Side-chain replacements in a minibinder against a Mesorhizobium anti-sigma factor

A tryptophan in the N-terminal loop distinguished the binding site on the target, an anti-sigma factor from Mesorhizobium sp. Beside this loop lay a sheet bearing several hydrophobic side chains. All structures and binding effects described here were computed, and none was measured.

Target sequence: MWVAGVIRPVLAQALQTVESGKEIELAGISDRFRAIATFRNDKQDLCREFEVDSQDRSTAMSVACRSGDEWRVSFAVVAPGDAGGYAPASSTEALDAYLSAIEAGAPMSAEEEVKALDEIRQKDRK

Starting binder, 63 residues: NSLEFEFVRLAGTITVIIYFYDENGDEVDYMTIVVPRDGGDEEEEEEEALRRARLILSILLNV

Predicted complex (target, then binder):
């Protein structure tokens, strides 16, 4: 059964823990996750920009926002890769245009981000 | 649950809009994926864009 827009659990864990500017190898798979920035949208939802590099598939640059207790993916663009017809500037332009369209707030400072992620993890503790 | 796809062509890119429907046929969400255009005729281009969009979905979602 497919759950509309809801991110994979392994990515949700990364979104709740990885600081912007940091990269990890995702647990149980060979994909790499890189957090890019954290911001709030015009509804004050917590959103994060991130990149997933899947060596045997593709690289996606994406945005997920918190809705209730779930992360939902709303946008992705093919990031610059080994065989893409994309220049790096084109991927950045598409993402920037999307962020502008949703009226993304200014990126959070590291301190603001840590507090926001701590709050989410406290809510999600089992 | 089902998906529907819409294609919007721009210079150098094609935007795939993915609409998510529940078991009752009601739209519950949508998502946008931007991919490069590879050329070919319209049908070939849409098939390739769909292929790339589905790959991105598998990376981000369990589909």
């Amino acid at each position: 059964m497919w759950v509309a827009g809801v991110i994979r659990p392994v990515l949700a864990q990364a979104l709740q823990t990885v600081e912007s500017g940091k990269e990890i190898e995702l647990a149980g798979i060979s994909d790499r996750f890189r957090a890019i920035a954290t911001f709030r949208n015009d509804k004050q939802d917590l959103c994060r920009e991130f990149e997933v590099d899947s060596q045997d598939r593709s690289t996606a640059m994406s945005v997920a926002c918190r809705s209730g207790d779930e992360w939902r993916v709303s946008f992705a663009v093919v990031a610059p890769g080994d065989a893409g017809g994309y220049a790096p500037a084109s991927s950045t332009e598409a993402l920037d245009a999307y962020l502008s369209a949703i009226e993304a707030g200014a990126p959070m400072s590291a301190e603001e981000e840590v507090k926001a992620l701590d709050e989410i993890r406290q809510k999600d503790r089992k | 649950n089902s998906l529907e796809f819409e294609f919007v062509r721009l210079a150098g890119t094609i935007t795939v809009i993915i609409y998510f429907y529940d078991e009752n046929g009601d739209e519950v969400d949508y998502m946008t994926i931007v991919v490069p255009r590879d050329g070919g005729d319209e049908e070939e281009e849409e098939e390739e864009a769909l292929r790339r969009a589905r790959l991105i979905l598998s990376i981000l979602l369990n589909v």

In the starting model, Thr32 and Val34 of the binder's third strand formed backbone hydrogen bonds with target Ser74, Ala76 and Val78. The binder's helix lay against the sheet and bonded to target Arg8, while its C-terminal loop reached the tryptophan, target Trp2. Each candidate was made from the baseline, meaning the best design so far, and compared with it. Residues belong to the binder unless assigned to the target.

1. With Ile59 to Met, Leu60 to Arg and Asn62 to Asp in place, predicted binding fell. The complex could not be modelled reliably, so the new contacts were unknown. Leu60, at the end of the helix, had rested against target Phe50, where a charge was plausibly unwelcome, but no replacement could be singled out. The starting design remained the baseline.

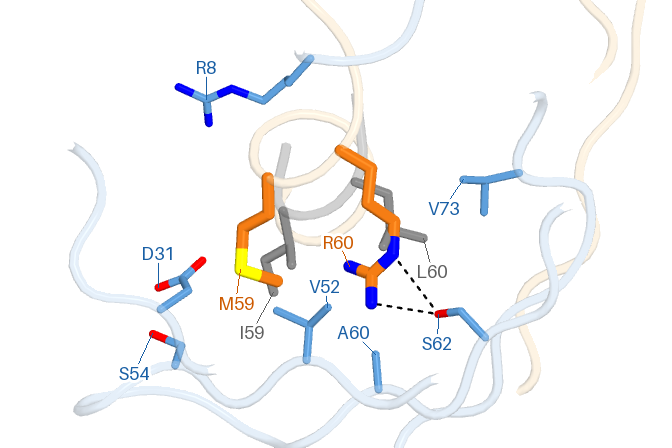
Leu60 to Arg and Ile59 to Met near target Arg8, Val52 and Val73, with old side chains gray, new ones orange and target residues blue. In every panel, a dashed line is a polar contact in that particular model; the text counts only contacts that most of the models share.

2. Introducing Thr13 to Ser, Leu60 to Trp and Leu61 to Ile left computed affinity essentially unchanged. Trp60 reached beyond target Phe50 into a largely hydrophobic pocket including target Leu11, Val52 and Val73. However, positions 31 and 61 lost target Val73, so gains and losses may have cancelled. Position 13 made no lasting contact, and none of the replacements was kept.

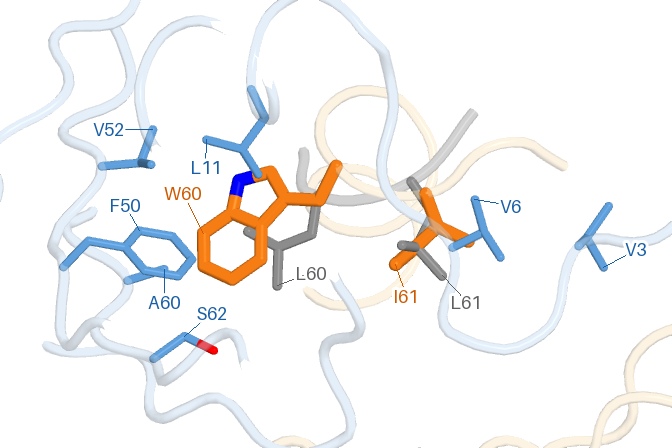
Leu60 to Trp and Leu61 to Ile, with target Leu11, Phe50 and Val52.

3. The prediction for Met31 to Ile, Ile59 to Leu and Val63 to Asn was an improvement. In the helix, Leu59 retained target Arg8 and Val52 but gave up target Ser54, Arg57 and Ser58. Ile31 still met target Val73, and Asn63 target Trp2. Nearby, Leu57 gained target Trp2, Leu60 gained target Val73, and Asn62 formed a backbone bond with target Val6. Better seating of this segment may explain the result, and all three replacements entered the baseline.

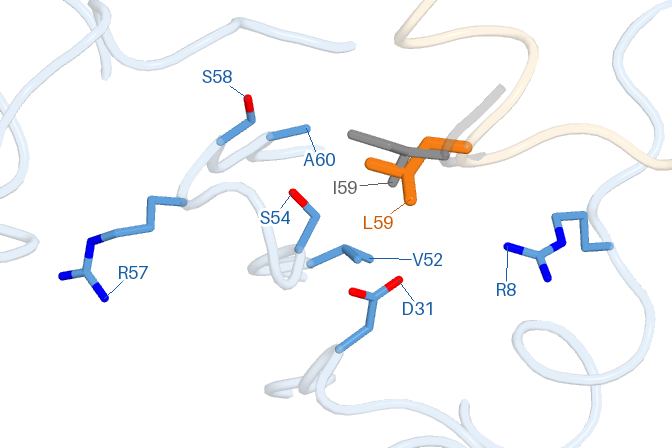
Ile59 to Leu, with target Arg8, Val52, Ser54 and Arg57.

4. Leu57 to Phe rendered the binder less potent in the model. This helix position already touched target Trp2, and the ring added target Val3, while Asn63 lost its packing against the tryptophan and Asp29 against target Ala4. These mixed changes did not clearly explain the decline, and leucine stayed.

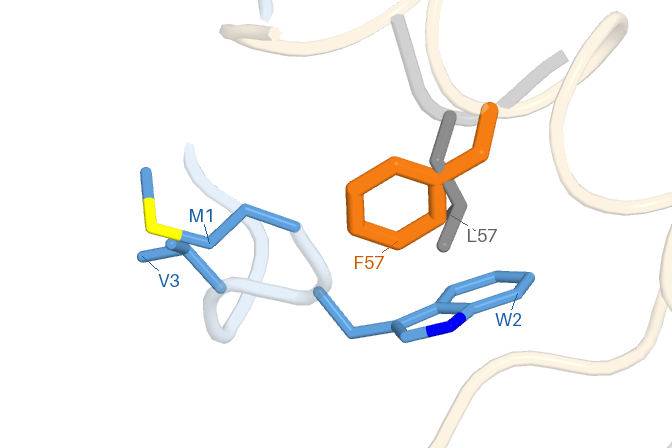
Leu57 to Phe, with target Met1, Trp2 and Val3.

5. Relative to the baseline, Asn62 to Glu raised predicted affinity. This loop residue kept its backbone bond to target Val6 and added one to target Val3, while Arg54 came against target Trp2. Because the new bond joined main-chain atoms, glutamate may have helped by favoring a loop conformation suited to pairing. It was carried forward.

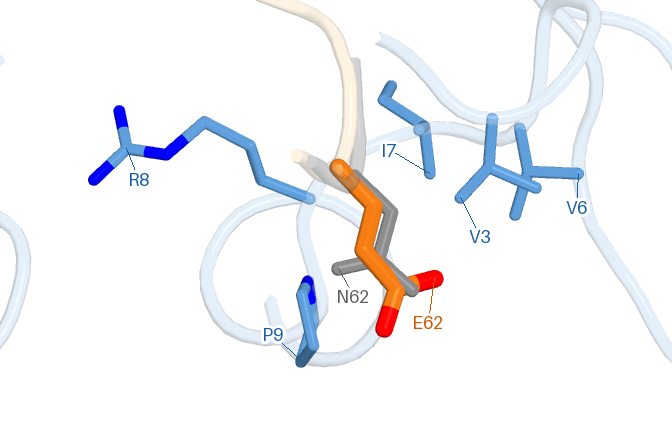
Asn62 to Glu, with target Val3, Val6 and Pro9.

6. With Asn63 to Tyr at the C terminus, modelled binding fell. Asparagine had hydrogen-bonded to target Trp2, whereas tyrosine lay against that residue and bonded to the backbone of target Met1. Arg54 also lost the tryptophan, suggesting that the bulky ring disturbed a better arrangement. Asn63 was retained.

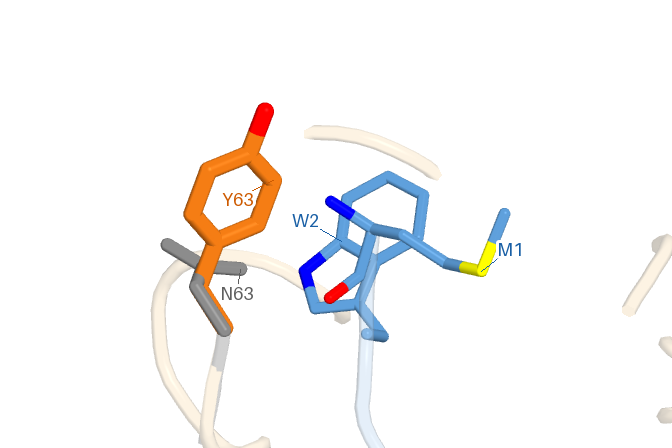
Asn63 to Tyr, with target Met1 and Trp2.

7. Introducing Tyr21 to Leu, Thr32 to Ile and Leu57 to Met increased computed affinity. Ile32 preserved the strand pairing and extended its contacts from target Phe75 to target Tyr98, aromatic neighbors that should suit a wholly nonpolar side chain. Met57 engaged target Trp2 as leucine had, and position 21 stayed outside the interface. Ile32 was thus a plausible contributor, though never isolated. All three joined the baseline.

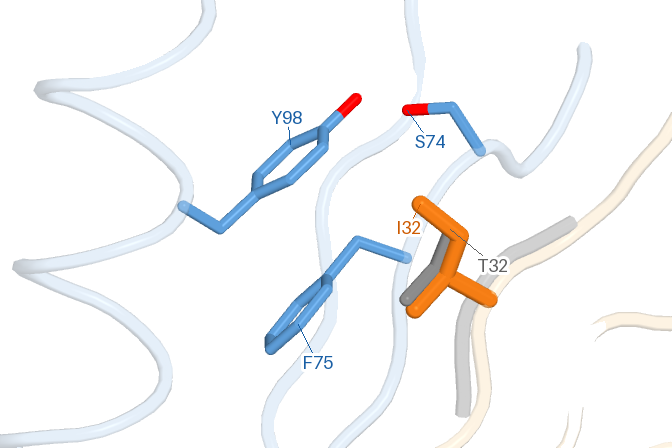
Thr32 to Ile, with target Ser74, Phe75 and Tyr98.

8. Thr13 to Ile, Glu27 to Gln and Ser58 to Asp amounted to a neutral change in predicted binding. In the helix, Asp58 hydrogen-bonded to target Trp2, which serine had only grazed. Ile13 reached target Ser90, while Gln27 had no stable partner. The added contacts brought no evident net benefit, and the baseline stood.

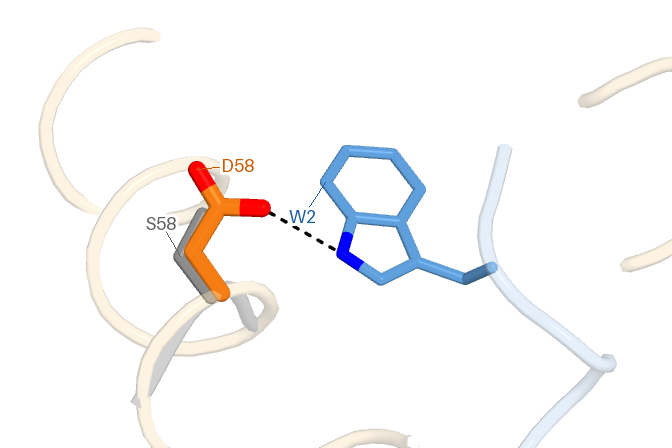
Ser58 to Asp, with target Trp2.

9. Thr13 to Ile alone made the binder neither more nor less potent in the model. Threonine, in the second strand, had made no lasting contact, and isoleucine merely brushed target Ser90 and Ala94, probably burying too little surface to matter. It was not adopted.

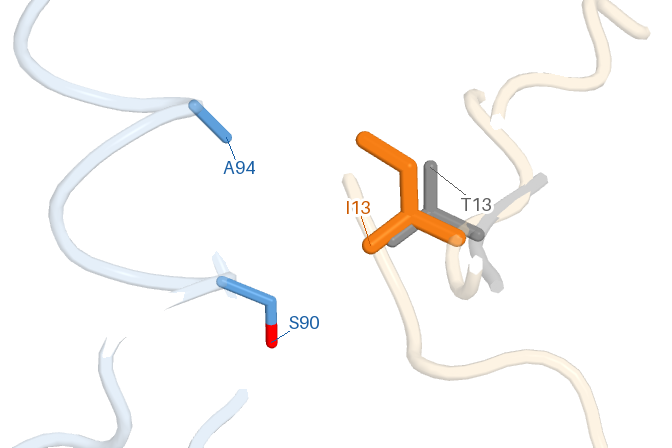
Thr13 to Ile, with target Ser90 and Ala94.

10. Glu27 to Gln alone kept expected affinity at baseline. Neither side chain engaged the target consistently from this loop, so the charge appeared unimportant for binding. Glu27 remained.

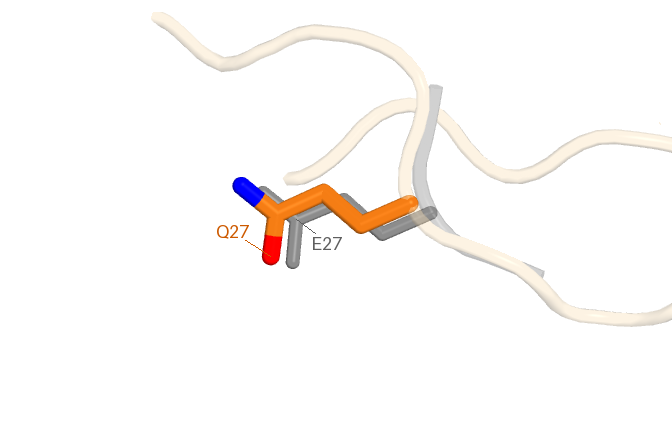
Glu27 to Gln, with no target residue near enough to be drawn.

11. With Leu60 to Lys in place, predicted binding fell sharply. Lysine kept the backbone bond to target Arg8 and found a hydrogen bond to target Ser62, but lost target Phe50 and Val52. The new bond probably could not repay the cost of placing a charge in a hydrophobic pocket. Leu60 was retained.

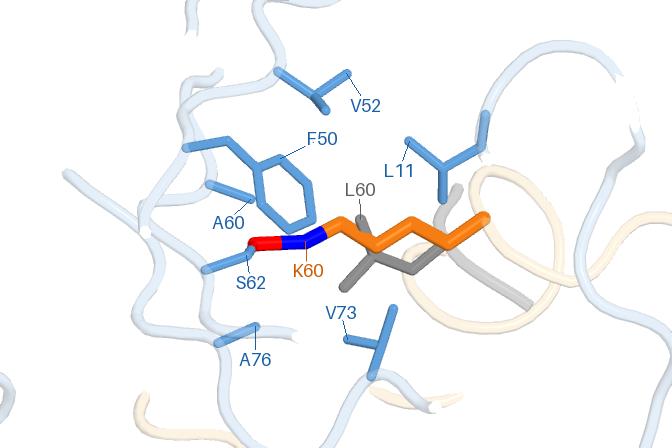
Leu60 to Lys, with target Phe50, Val52, Ser62 and Val73.

12. Introducing Ile56 to Val, Ser58 to Asp and Glu62 to Tyr decreased computed affinity. The shorter Val56 scarcely reached target Ala60 and Val78, against which isoleucine had seated the helix. Tyr62 preserved the loop's backbone bonds, and Asp58 bonded to target Trp2 as in the neutral eighth candidate. Lost packing at position 56 was a reasonable explanation, although removal of Glu62 may also have mattered. The candidate was set aside.

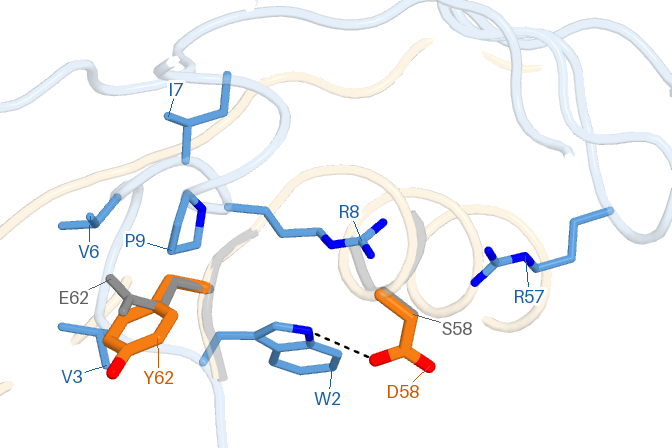
Glu62 to Tyr and Ser58 to Asp, with target Trp2, Val3, Val6 and Pro9.

13. For Asp29 to Ala, the predicted effect was neutral. This third-strand position lost its salt bridge with target Arg72 but still touched target Ala4, and Tyr30 gained target Ser74. The bridge seemed to contribute little, as is common where water competes for charged groups. The baseline was unchanged.

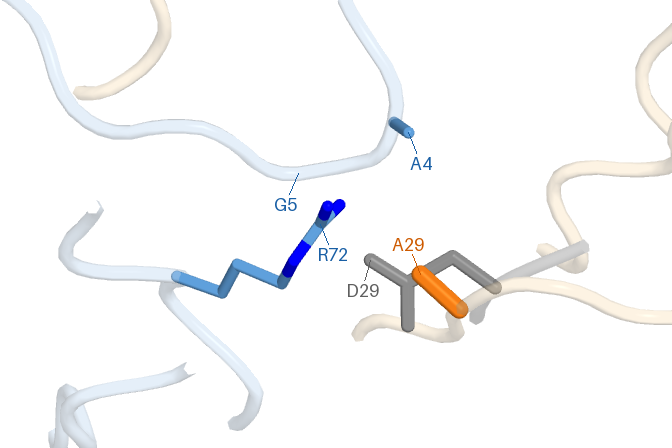
Asp29 to Ala, with target Ala4, Gly5 and Arg72.

14. Leu61 to Ser rendered the binder far less potent in the model. Leucine, just past the helix, had lain against target Trp2, Gly5 and Val73, spanning the target's loop and sheet. In the altered pose, serine instead formed backbone bonds with target Val3 and Val6. These apparently could not replace the nonpolar packing, and Leu61 stayed.

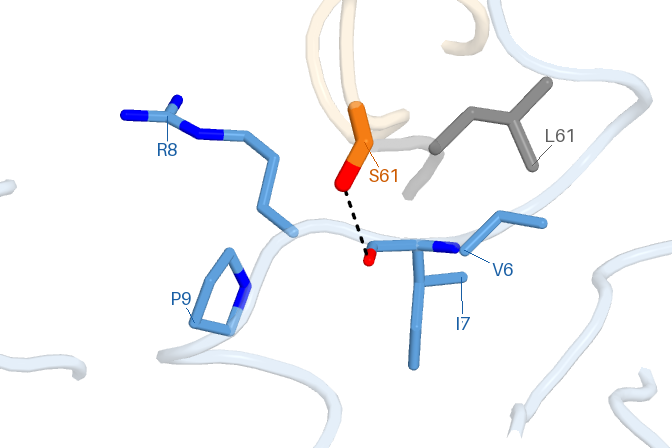
Leu61 to Ser near target Val6, Ile7, Arg8 and Pro9, with the old binder superimposed on the new pose.

15. Against the baseline, Phe20 to Ile, Val34 to Ile and Val35 to Ile greatly lowered predicted affinity. The strand pairing survived, but Ile34 lost target Ala94 and Ile35 drew away from target Val78. Ile20, in the second strand, still met target Ala4. Larger side chains may have fitted the third strand poorly, or losing the ring may have unsettled the binder's fold. None was kept.

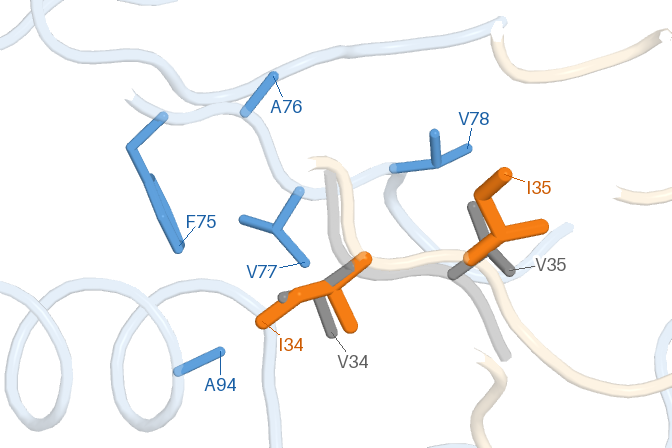
Val34 to Ile and Val35 to Ile, with target Phe75, Val77, Val78 and Ala94.

16. With Phe20 to Gly, Ile32 to Val and Met57 to Leu in place, modelled binding fell steeply. Val32 kept the partners of isoleucine, but Gly20 lost target Ala4, and positions 54, 57 and 61 all lost target Trp2. Since Leu57 had reached that tryptophan in earlier baselines, a cavity left by Phe20 was the likelier cause, though unproven. The baseline held.

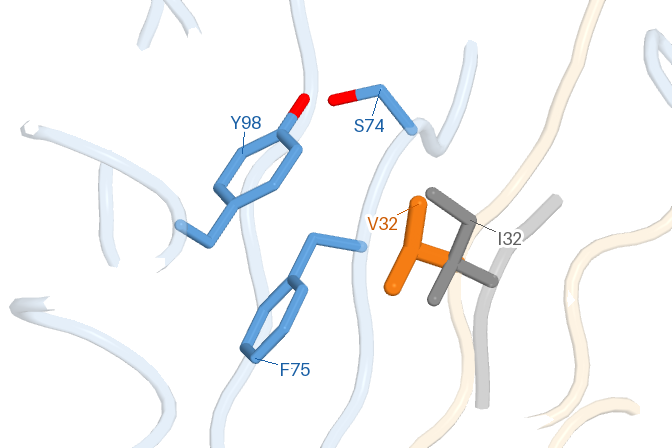
Ile32 to Val, with target Ser74, Phe75 and Tyr98.

17. Introducing Asn1 to Met left computed affinity about the same. Asparagine had skimmed target Met1, whereas the new side chain settled against target Ala4. Chain ends are often mobile, which may have limited the value of this contact. It was not carried forward.

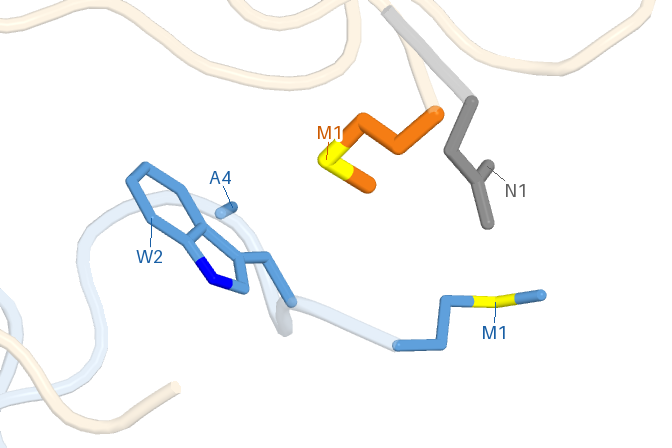
Asn1 to Met, with target Met1, Trp2 and Ala4.

18. Ile56 to Leu, Leu60 to Ser and Glu62 to Gln were together a large predicted setback. Ser60 lost target Phe50, Val52 and Val73, and its backbone bond moved from target Arg8 to target Ile7. Gln62 lost the bonds to target Val3 and Val6, and Leu56 lost target Val78. Vacating the pocket probably contributed, consistent with the lysine result, but the effects were not separable. The candidate was discarded.

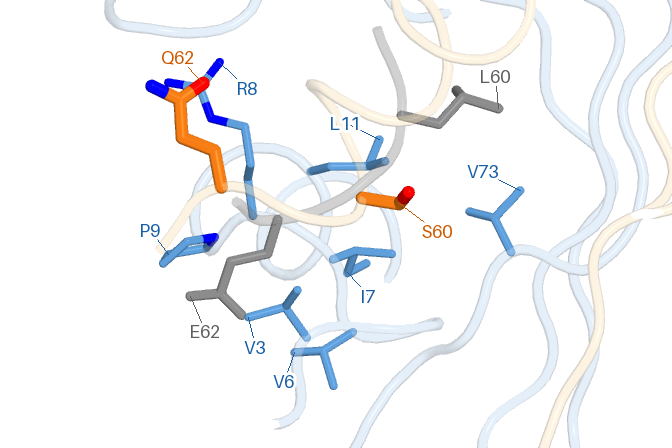
Leu60 to Ser and Glu62 to Gln, with target Val3, Val6, Ile7, Arg8 and Val73.

The best design overall was the seventh candidate, which had a confidently modelled interface and was predicted to bind far better than the start. It carried Tyr21 to Leu, Met31 to Ile, Thr32 to Ile, Leu57 to Met, Ile59 to Leu, Asn62 to Glu and Val63 to Asn.

Final sequence: NSLEFEFVRLAGTITVIIYFLDENGDEVDYIIIVVPRDGGDEEEEEEEALRRARLIMSLLLEN

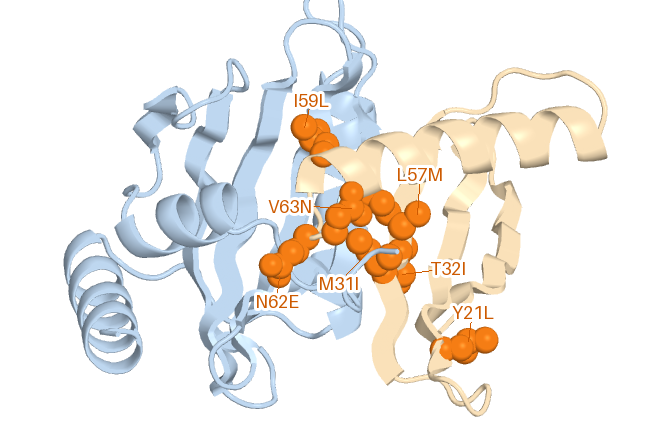
The final complex, with the target pale blue, the binder pale orange and side chains that differ from the start as orange spheres.

The predictions favored a binder that paired its backbone with both the target's strand and its N-terminal loop, and filled the space between with nonpolar side chains. The clearest needs were a sizeable hydrophobic residue at position 60, facing target Phe50, Val52 and Val73, and another at 61, where leucine spanned loop and sheet. Glutamate was preferred to asparagine at 62. On less direct evidence from combined replacements, the models favored Ile31, Ile32, Val34 and Val35 along the pairing strand, Ile56, Met57 and Leu59 in the helix, and an aromatic Phe20.

The predictions argued against charged or small polar residues at 60, serine at 61, and aromatic rings at 57 or 63 beside target Trp2. Peripheral replacements at 1, 13, 27 and 29 made little difference, even when they added a contact or removed a salt bridge, so computed affinity appeared to depend chiefly on how well the hydrophobic center of the site was filled.